Biochemist: We have a 63-residue minibinder for a bacterial DUF2267 domain-containing protein.

The target reads: MSATGLEVFDTTIHKTHSWLKEIMETLGIEDRHRAYMALRAVLHALRDRLTVEETAQLAAELPMLIRGLFYEGWDPTGKPLKERHKEAFLAHVARELKTPSGPALDPEAATRAVFKVLSQKVSQGEIRDVLNLLPKEIRELWLQG

The starting binder reads: MSDEEEEEEDRELEGELADLERRLEERKGNEDPATYAIIEQIIIIKLWLIASRRDRAFRRARR

Co-folded model of the target and the binder:
């Protein structure tokens, strides 16, 4: 039972678990915490390559907890990042995937899994808008997966 | 719900967060289910507040 007692918290927790389950299935893992880390890392790397306006538009289609995660630590100054290569994107993901316990997930696999769940859960129009803003190499991680 | 009502809701959640953080500090060193439940509730409220405040800030910027 939630200490707050708010039904909206129960709903967003359920939606968050559904997203994590899809990521776990795609990655073939049983560790929900690792799926959470993948979601966080990839959303942050993606967010930093969007304009402020597109970040807000994508966020509006995310469940409340995932939206909070997406915004966590966001500094809109200097965004979108001007780096165009997928290696920089994957390095960002890798930095956020690091953990002292156990082997880290492969950043490219994590990226593709999170992009897949975004395509499943977010409207096609919004996904198309996001893809049109991304550098070609990053867009290909989404489409060529 | 108006921006003012959302801000009041946020303040109520901040009060709950402060209470949970105090209770967590009182339990420092315990690794039982009750302590982990408090940690989970803290995380949920923090993420909710981040989203709520950012959404409201964007609405105000458009006015």
């Amino acid at each position: 039972m939630s200490a707050t007692g708010l039904e909206v918290f129960d709903t967003t927790i359920h939606k968050t678990h559904s997203w994590l389950k899809e990521i776990m299935e795609t990655l073939g893992i049983e560790d929900r915490h690792r799926a959470y880390m993948a979601l966080r890392a990839v959303l942050h790397a993606l967010r930093d390559r969007l304009t402020v306006e597109e970040t807000a538009q994508l966020a509006a289609e995310l469940p409340m907890l995932i939206r909070g995660l997406f915004y966590e630590g966001w500094d809109p100054t200097g965004k979108p990042l001007k780096e165009r290569h997928k290696e920089a994107f994957l390095a960002h993901v890798a930095r956020e995937l690091k953990t002292p316990s156990g082997p880290a997930l492969d950043p490219e696999a994590a990226t593709r899994a999170v992009f897949k769940v975004l395509s499943q859960k977010v409207s096609q129009g919004e996904i198309r808008d996001v893809l049109n803003l991304l550098p070609k190499e990053i867009r290909e991680l989404w489409l060529q997966g | 719900m108006s921006d003012e009502e959302e801000e009041e809701e946020d303040r109520e959640l901040e009060g709950e967060l402060a209470d949970l953080e105090r209770r967590l500090e009182e339990r420092k060193g315990n690794e039982d289910p009750a302590t982990y439940a408090i940690i989970e509730q803290i995380i949920i409220i923090k993420l909710w507040l981040i989203a709520s405040r950012r959404d409201r800030a964007f609405r105000r910027a458009r006015r």

How do they fit together?

Structural biologist: Mostly through the binder's second helix, which lays I44, L47, W48 and F58 along a largely hydrophobic stretch of the target. From the first helix, L13 reaches target F9. These structures and binding effects are all predictions, so they may be mistaken.

Biochemist: Binder D55 forms a salt bridge with target R67. What does D55N do?

Structural biologist: It is expected to hurt. The mutant can't be placed reliably on the target. Asparagine keeps the shape but drops the charge, which suggests the charge pairing matters.

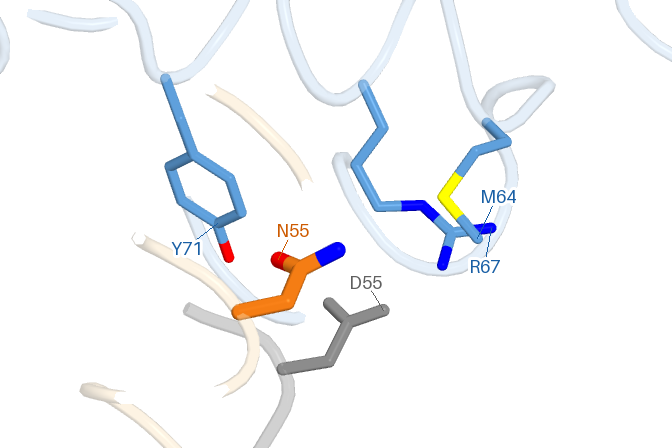
D55N is shown with the old side chain in gray, the new one in orange, and target M64, R67 and Y71 in blue. The close-ups each come from a single predicted structure, whose polar contacts are dashed; the description keeps to bonds found in a majority of the models.

Biochemist: And A51H? That alanine rests against target M64 and R67.

Structural biologist: Histidine there is expected to hurt, and no dependable binding mode emerges. The ring is probably too bulky for the space a methyl group occupies.

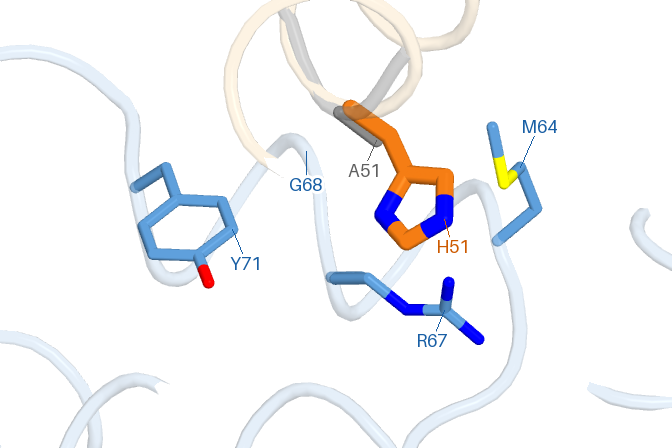
A51H is overlaid on the earlier pose, beside target M64, R67 and G68.

Biochemist: What about E12R, on the first helix, where glutamate has no lasting target contact?

Structural biologist: The charge reversal is expected to hurt. The binder's placement becomes uncertain, and the contacts don't explain why.

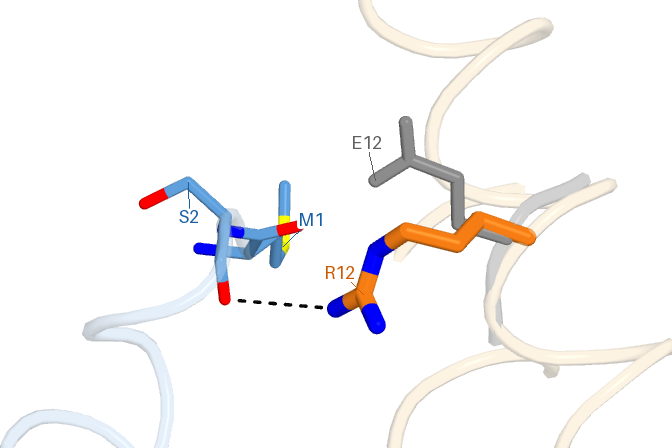
E12R appears with target M1 and S2.

Biochemist: Binder W48 lies against target V8, F9, T12 and M64. How does W48L fare?

Structural biologist: It's expected to hurt. There is no trustworthy complex to inspect, but leucine presumably can't span the patch that the broad indole covers.

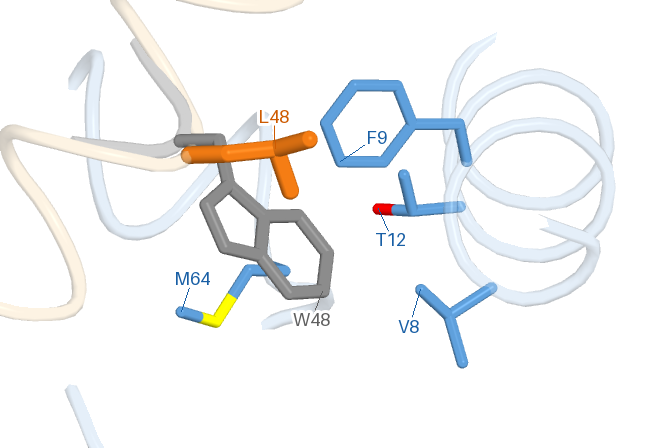
W48L is overlaid on the earlier pose, with target V8, F9, T12 and M64.

Biochemist: Take E16K+Q41E+A51S. Binder E16 grazes target A3, Q41 brushes target M1, and A51 meets target M64 and R67.

Structural biologist: Together they are expected to hurt, leaving the docking unresolved. Serine's hydroxyl might suit that snug site poorly, though either charge change could be responsible.

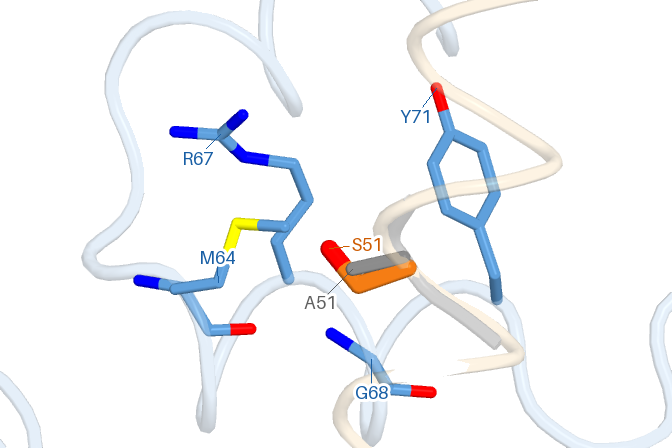
A51S is overlaid on the earlier pose, near target M64 and R67.

Biochemist: What of E12R+I44Y+R54T? E12 has no steady partner, I44 touches target F9, I13 and L65, and R54 lies on target Y71 and W74.

Structural biologist: That is expected to help greatly, and it becomes the current lead. Y44 keeps target I13 and L65 and hydrogen-bonds to target H17. T54 retains only target Y71, R12 stays unpartnered, and binder E40 gains a salt bridge to target R32. Tyrosine plausibly suits a greasy site with a polar rim, but this mutant can't apportion the credit.

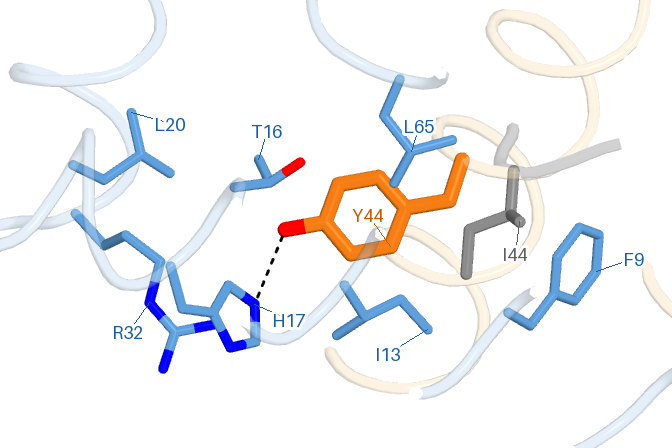
I44Y is shown among target F9, I13, H17, R32 and L65.

Biochemist: Building on that, I45Y+L47V+D55E? I45 touches target F9, L47 covers target L65, G68 and L69, and D55 pairs with target R67.

Structural biologist: The set is expected to hurt badly, with no clear binding arrangement. Valine may underfill the leucine's site, or tyrosine may crowd its own; the effects can't be separated here.

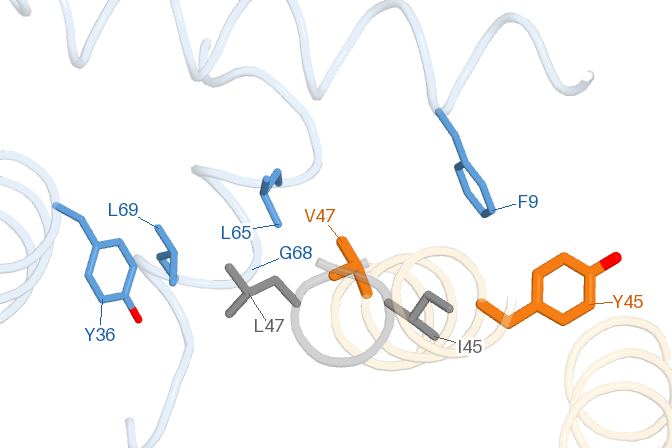
L47V and I45Y appear with target F9, L65, G68 and L69.

Biochemist: And I43L+W48V? I43 leans on target Y36, while W48 now spans target V8, F9, T12, M64 and L65.

Structural biologist: That pair is expected to hurt severely. The complex is too uncertain to read, but given W48L, I suspect the loss of the large ring.

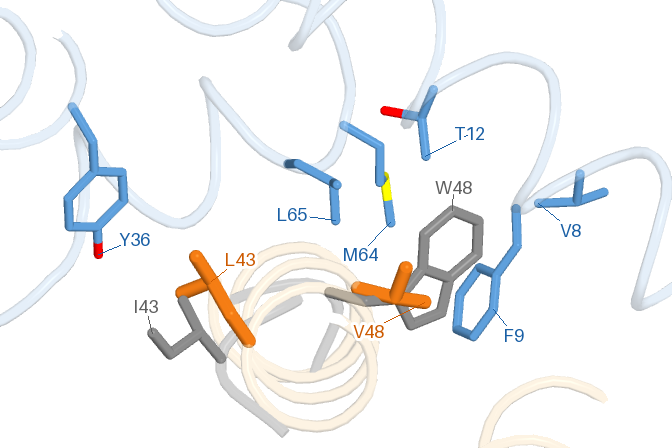
W48V and I43L are overlaid on the earlier pose, with target F9, Y36 and M64.

Biochemist: How about Y44E+L47W? Y44 meets target I13, L65 and H17, and L47 sits over target L65, G68 and L69.

Structural biologist: They're expected to hurt a great deal, and the binder finds no convincing position. Glutamate puts charge on a hydrophobic surface, and tryptophan may not fit so close to the target helix. Either could account for it.

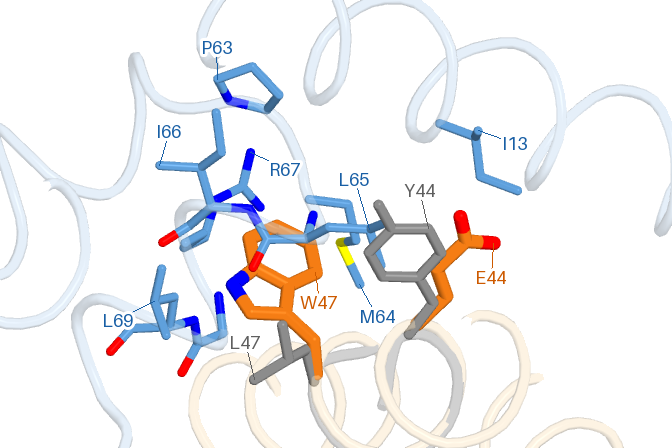
L47W and Y44E are overlaid on the earlier pose, near target I13, L65, G68 and L69.

Biochemist: What does Y44I do alone, putting isoleucine back where tyrosine touches target I13, L65 and H17?

Structural biologist: Reverting is expected to hurt. Isoleucine contacts target F9, I13 and L65 but offers no hydrogen bond to H17. This isolates a contribution from tyrosine, probably through its hydroxyl and longer reach.

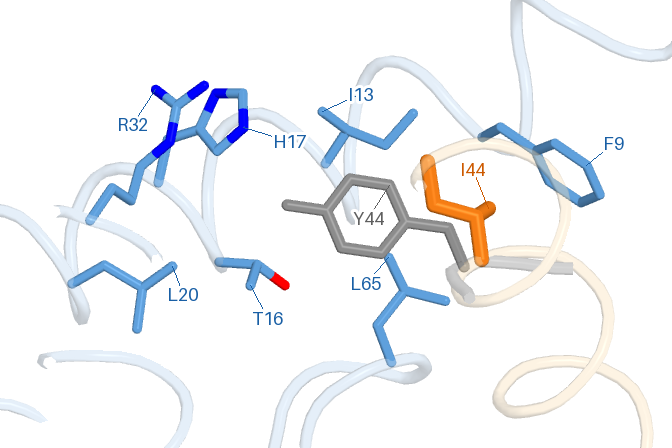
Y44I is shown with target F9, I13, H17 and L65.

Biochemist: And D55E by itself, at the salt bridge to target R67?

Structural biologist: Lengthening the acid is expected to hurt. Glutamate keeps the bridge and also rests against target R67 and Y71, so the contacts offer no obvious cause. Perhaps the more flexible chain costs more to hold in place.

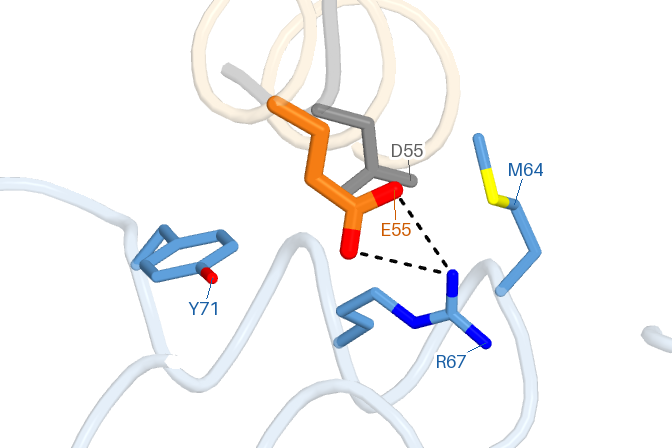
D55E appears beside target M64, R67 and Y71.

Biochemist: What about L47E, where leucine covers target L65, G68 and L69?

Structural biologist: This one is expected to hurt sharply. No credible docking results, likely because it would bury a charge against nonpolar residues.

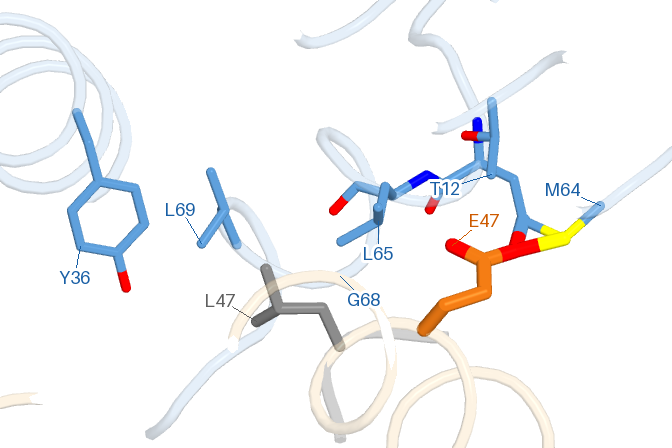
L47E is shown with target L65, G68 and L69.

Biochemist: Consider E40Y+W48I. E40 pairs with target R32, and W48 covers the patch around target F9 and M64.

Structural biologist: The combination is expected to hurt badly, and its placement is unreliable. It removes both a salt bridge and the indole, and either loss could matter.

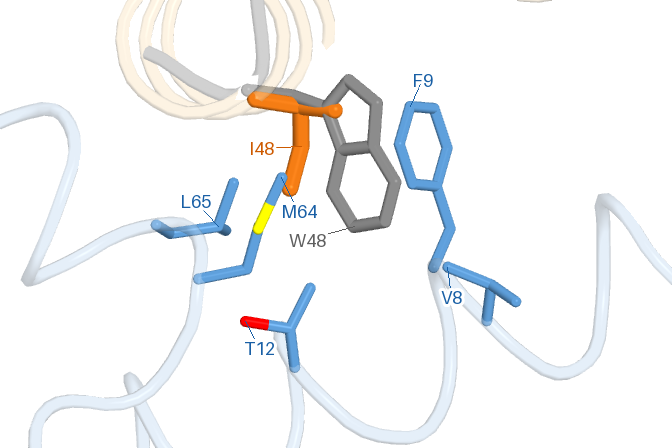
W48I is overlaid on the earlier pose, with target V8, F9, T12 and M64.

Biochemist: And L13M+Y44I+L47W? In the current lead, L13 has no steady contact, Y44 meets target I13, L65 and H17, and L47 meets target L65, G68 and L69.

Structural biologist: Those are expected to hurt greatly, with no well-defined complex. Y44I alone is milder, so the other mutations seem to add harm. Crowding by W47 is my guess, though M13 isn't excluded.

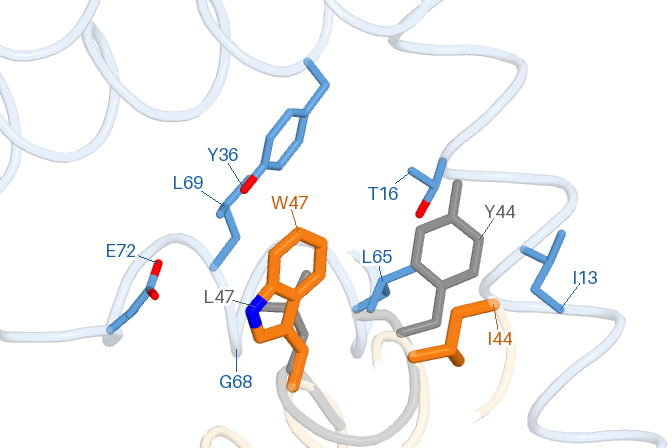
L47W and Y44I appear with target I13, L65, G68 and L69.

Biochemist: Binder I50 touches target G68, Y71 and E72. What happens with I50R?

Structural biologist: It is expected to make little difference, so the current lead keeps isoleucine. Arginine touches the same residues, and binder D55 gains a hydrogen bond to target Y71. Arginine's hydrocarbon stem can probably stand in for isoleucine here.

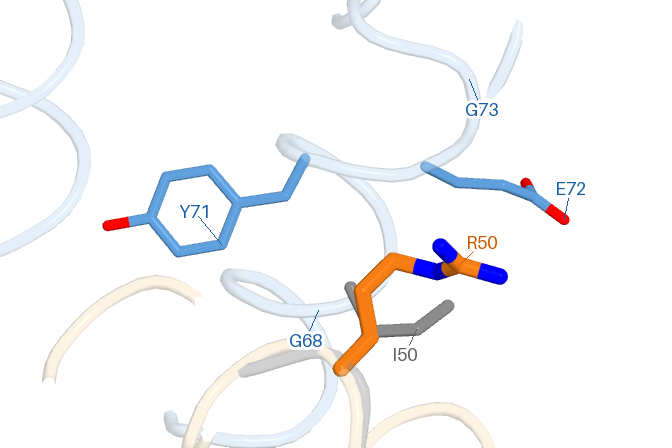
I50R is shown beside target G68, Y71 and E72.

Biochemist: How does E16R+I43L do? E16 now has no stable partner, and I43 leans on target Y36.

Structural biologist: The pair is expected to help, and both mutations join the current lead. R16 just brushes target L6, while L43 stays on target Y36. Leucine favors helices, and arginine may ease repulsion within the acidic first helix, but neither is tested alone.

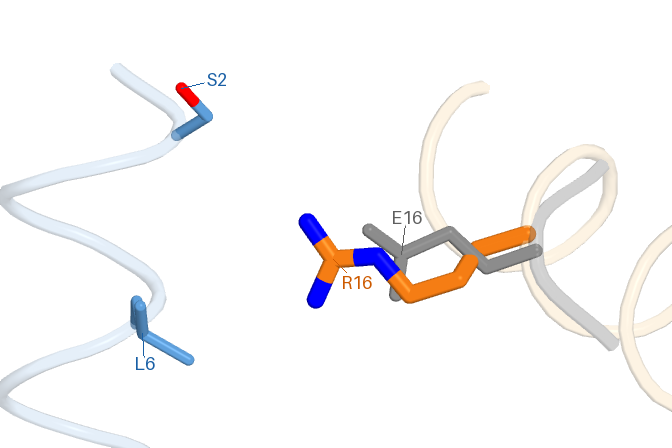
E16R appears with target S2 and L6.

Biochemist: What about K28R+P33A+W48Y? Binder K28, in the loop, and P33, on the second helix, make no lasting contacts. W48 covers target V8, F9, T12, M64 and L65.

Structural biologist: This mutant is expected to hurt. R28 and A33 remain unengaged. Y48 keeps that patch except for target L65, which binder L47 also loses. The smaller ring may fill the site less well, though the other mutations could affect the fold.

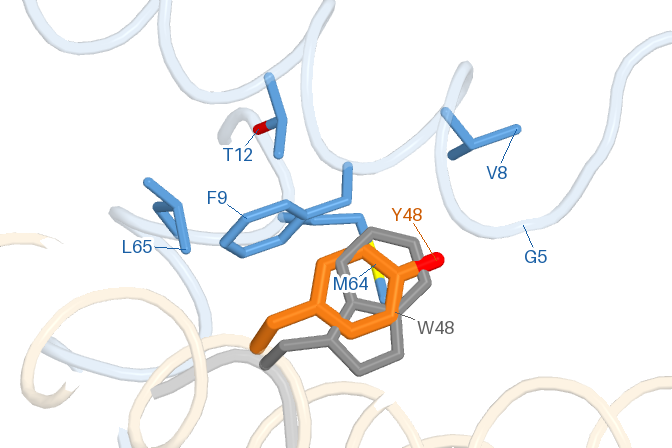
W48Y is shown with target V8, F9, T12, M64 and L65.

Biochemist: And E9I, on the first helix, where glutamate only skims target M1?

Structural biologist: Isoleucine is expected to help, and it enters the current lead. I9 settles against target L6, and binder L13 regains target F9. A nonpolar side chain probably lets the first helix share in covering that hydrophobic surface.

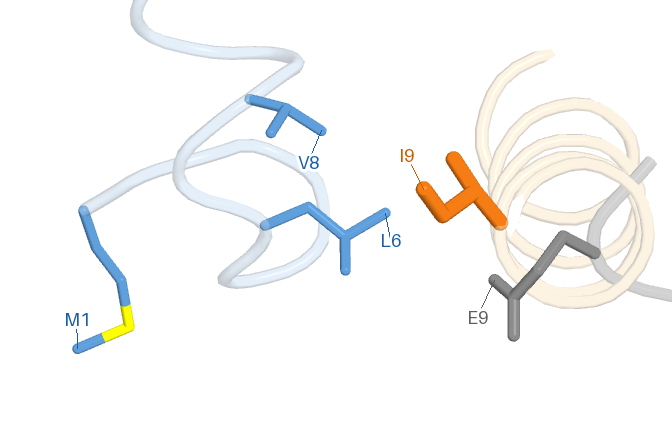
E9I appears with target M1, L6 and V8.

Biochemist: Which design comes out best overall?

Structural biologist: The one carrying E9I+E12R+E16R+I43L+I44Y+R54T. Relative to the start, that set is expected to help greatly, and its interface is predicted with confidence.

Its sequence is: MSDEEEEEIDRRLEGRLADLERRLEERKGNEDPATYAIIEQILYIKLWLIASRTDRAFRRARR

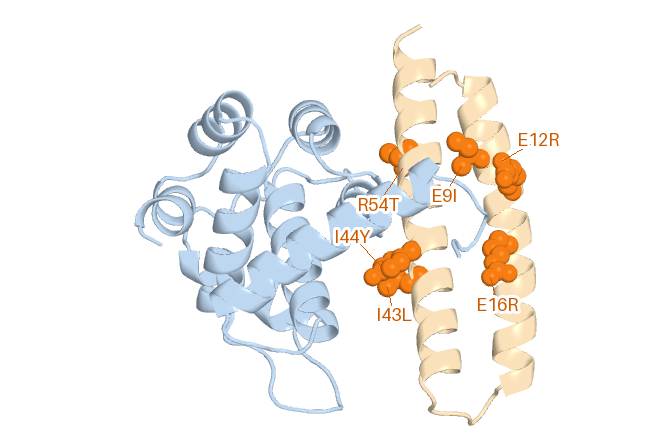
The whole final complex has the target in pale blue, the binder in pale orange, and side chains that differ from the start as orange spheres.

Biochemist: So what does this target want from a binder?

Structural biologist: The predictions favor a closely fitted hydrophobic face on the second helix. That means tryptophan at binder position 48 over target V8, F9, T12 and M64, leucine at 47 against target L65 and L69, and a small alanine at 51. Tyrosine at 44 combines packing with a hydrogen bond to target H17.

Acids flank that face: binder E40 pairs with target R32, and position 55 pairs with target R67, where aspartate is preferred to glutamate or asparagine. Binder L43 covers target Y36, and F58 lies against target V52, A56, Y71 and W74, although no mutant tests F58. Position 50 accepts isoleucine or arginine. On the first helix, nonpolar I9 and L13 extend the interface over target L6 and F9.

The predictions argue against shrinking W48, putting an acid at 47, enlarging A51, neutralizing D55 or giving up the tyrosine at 44.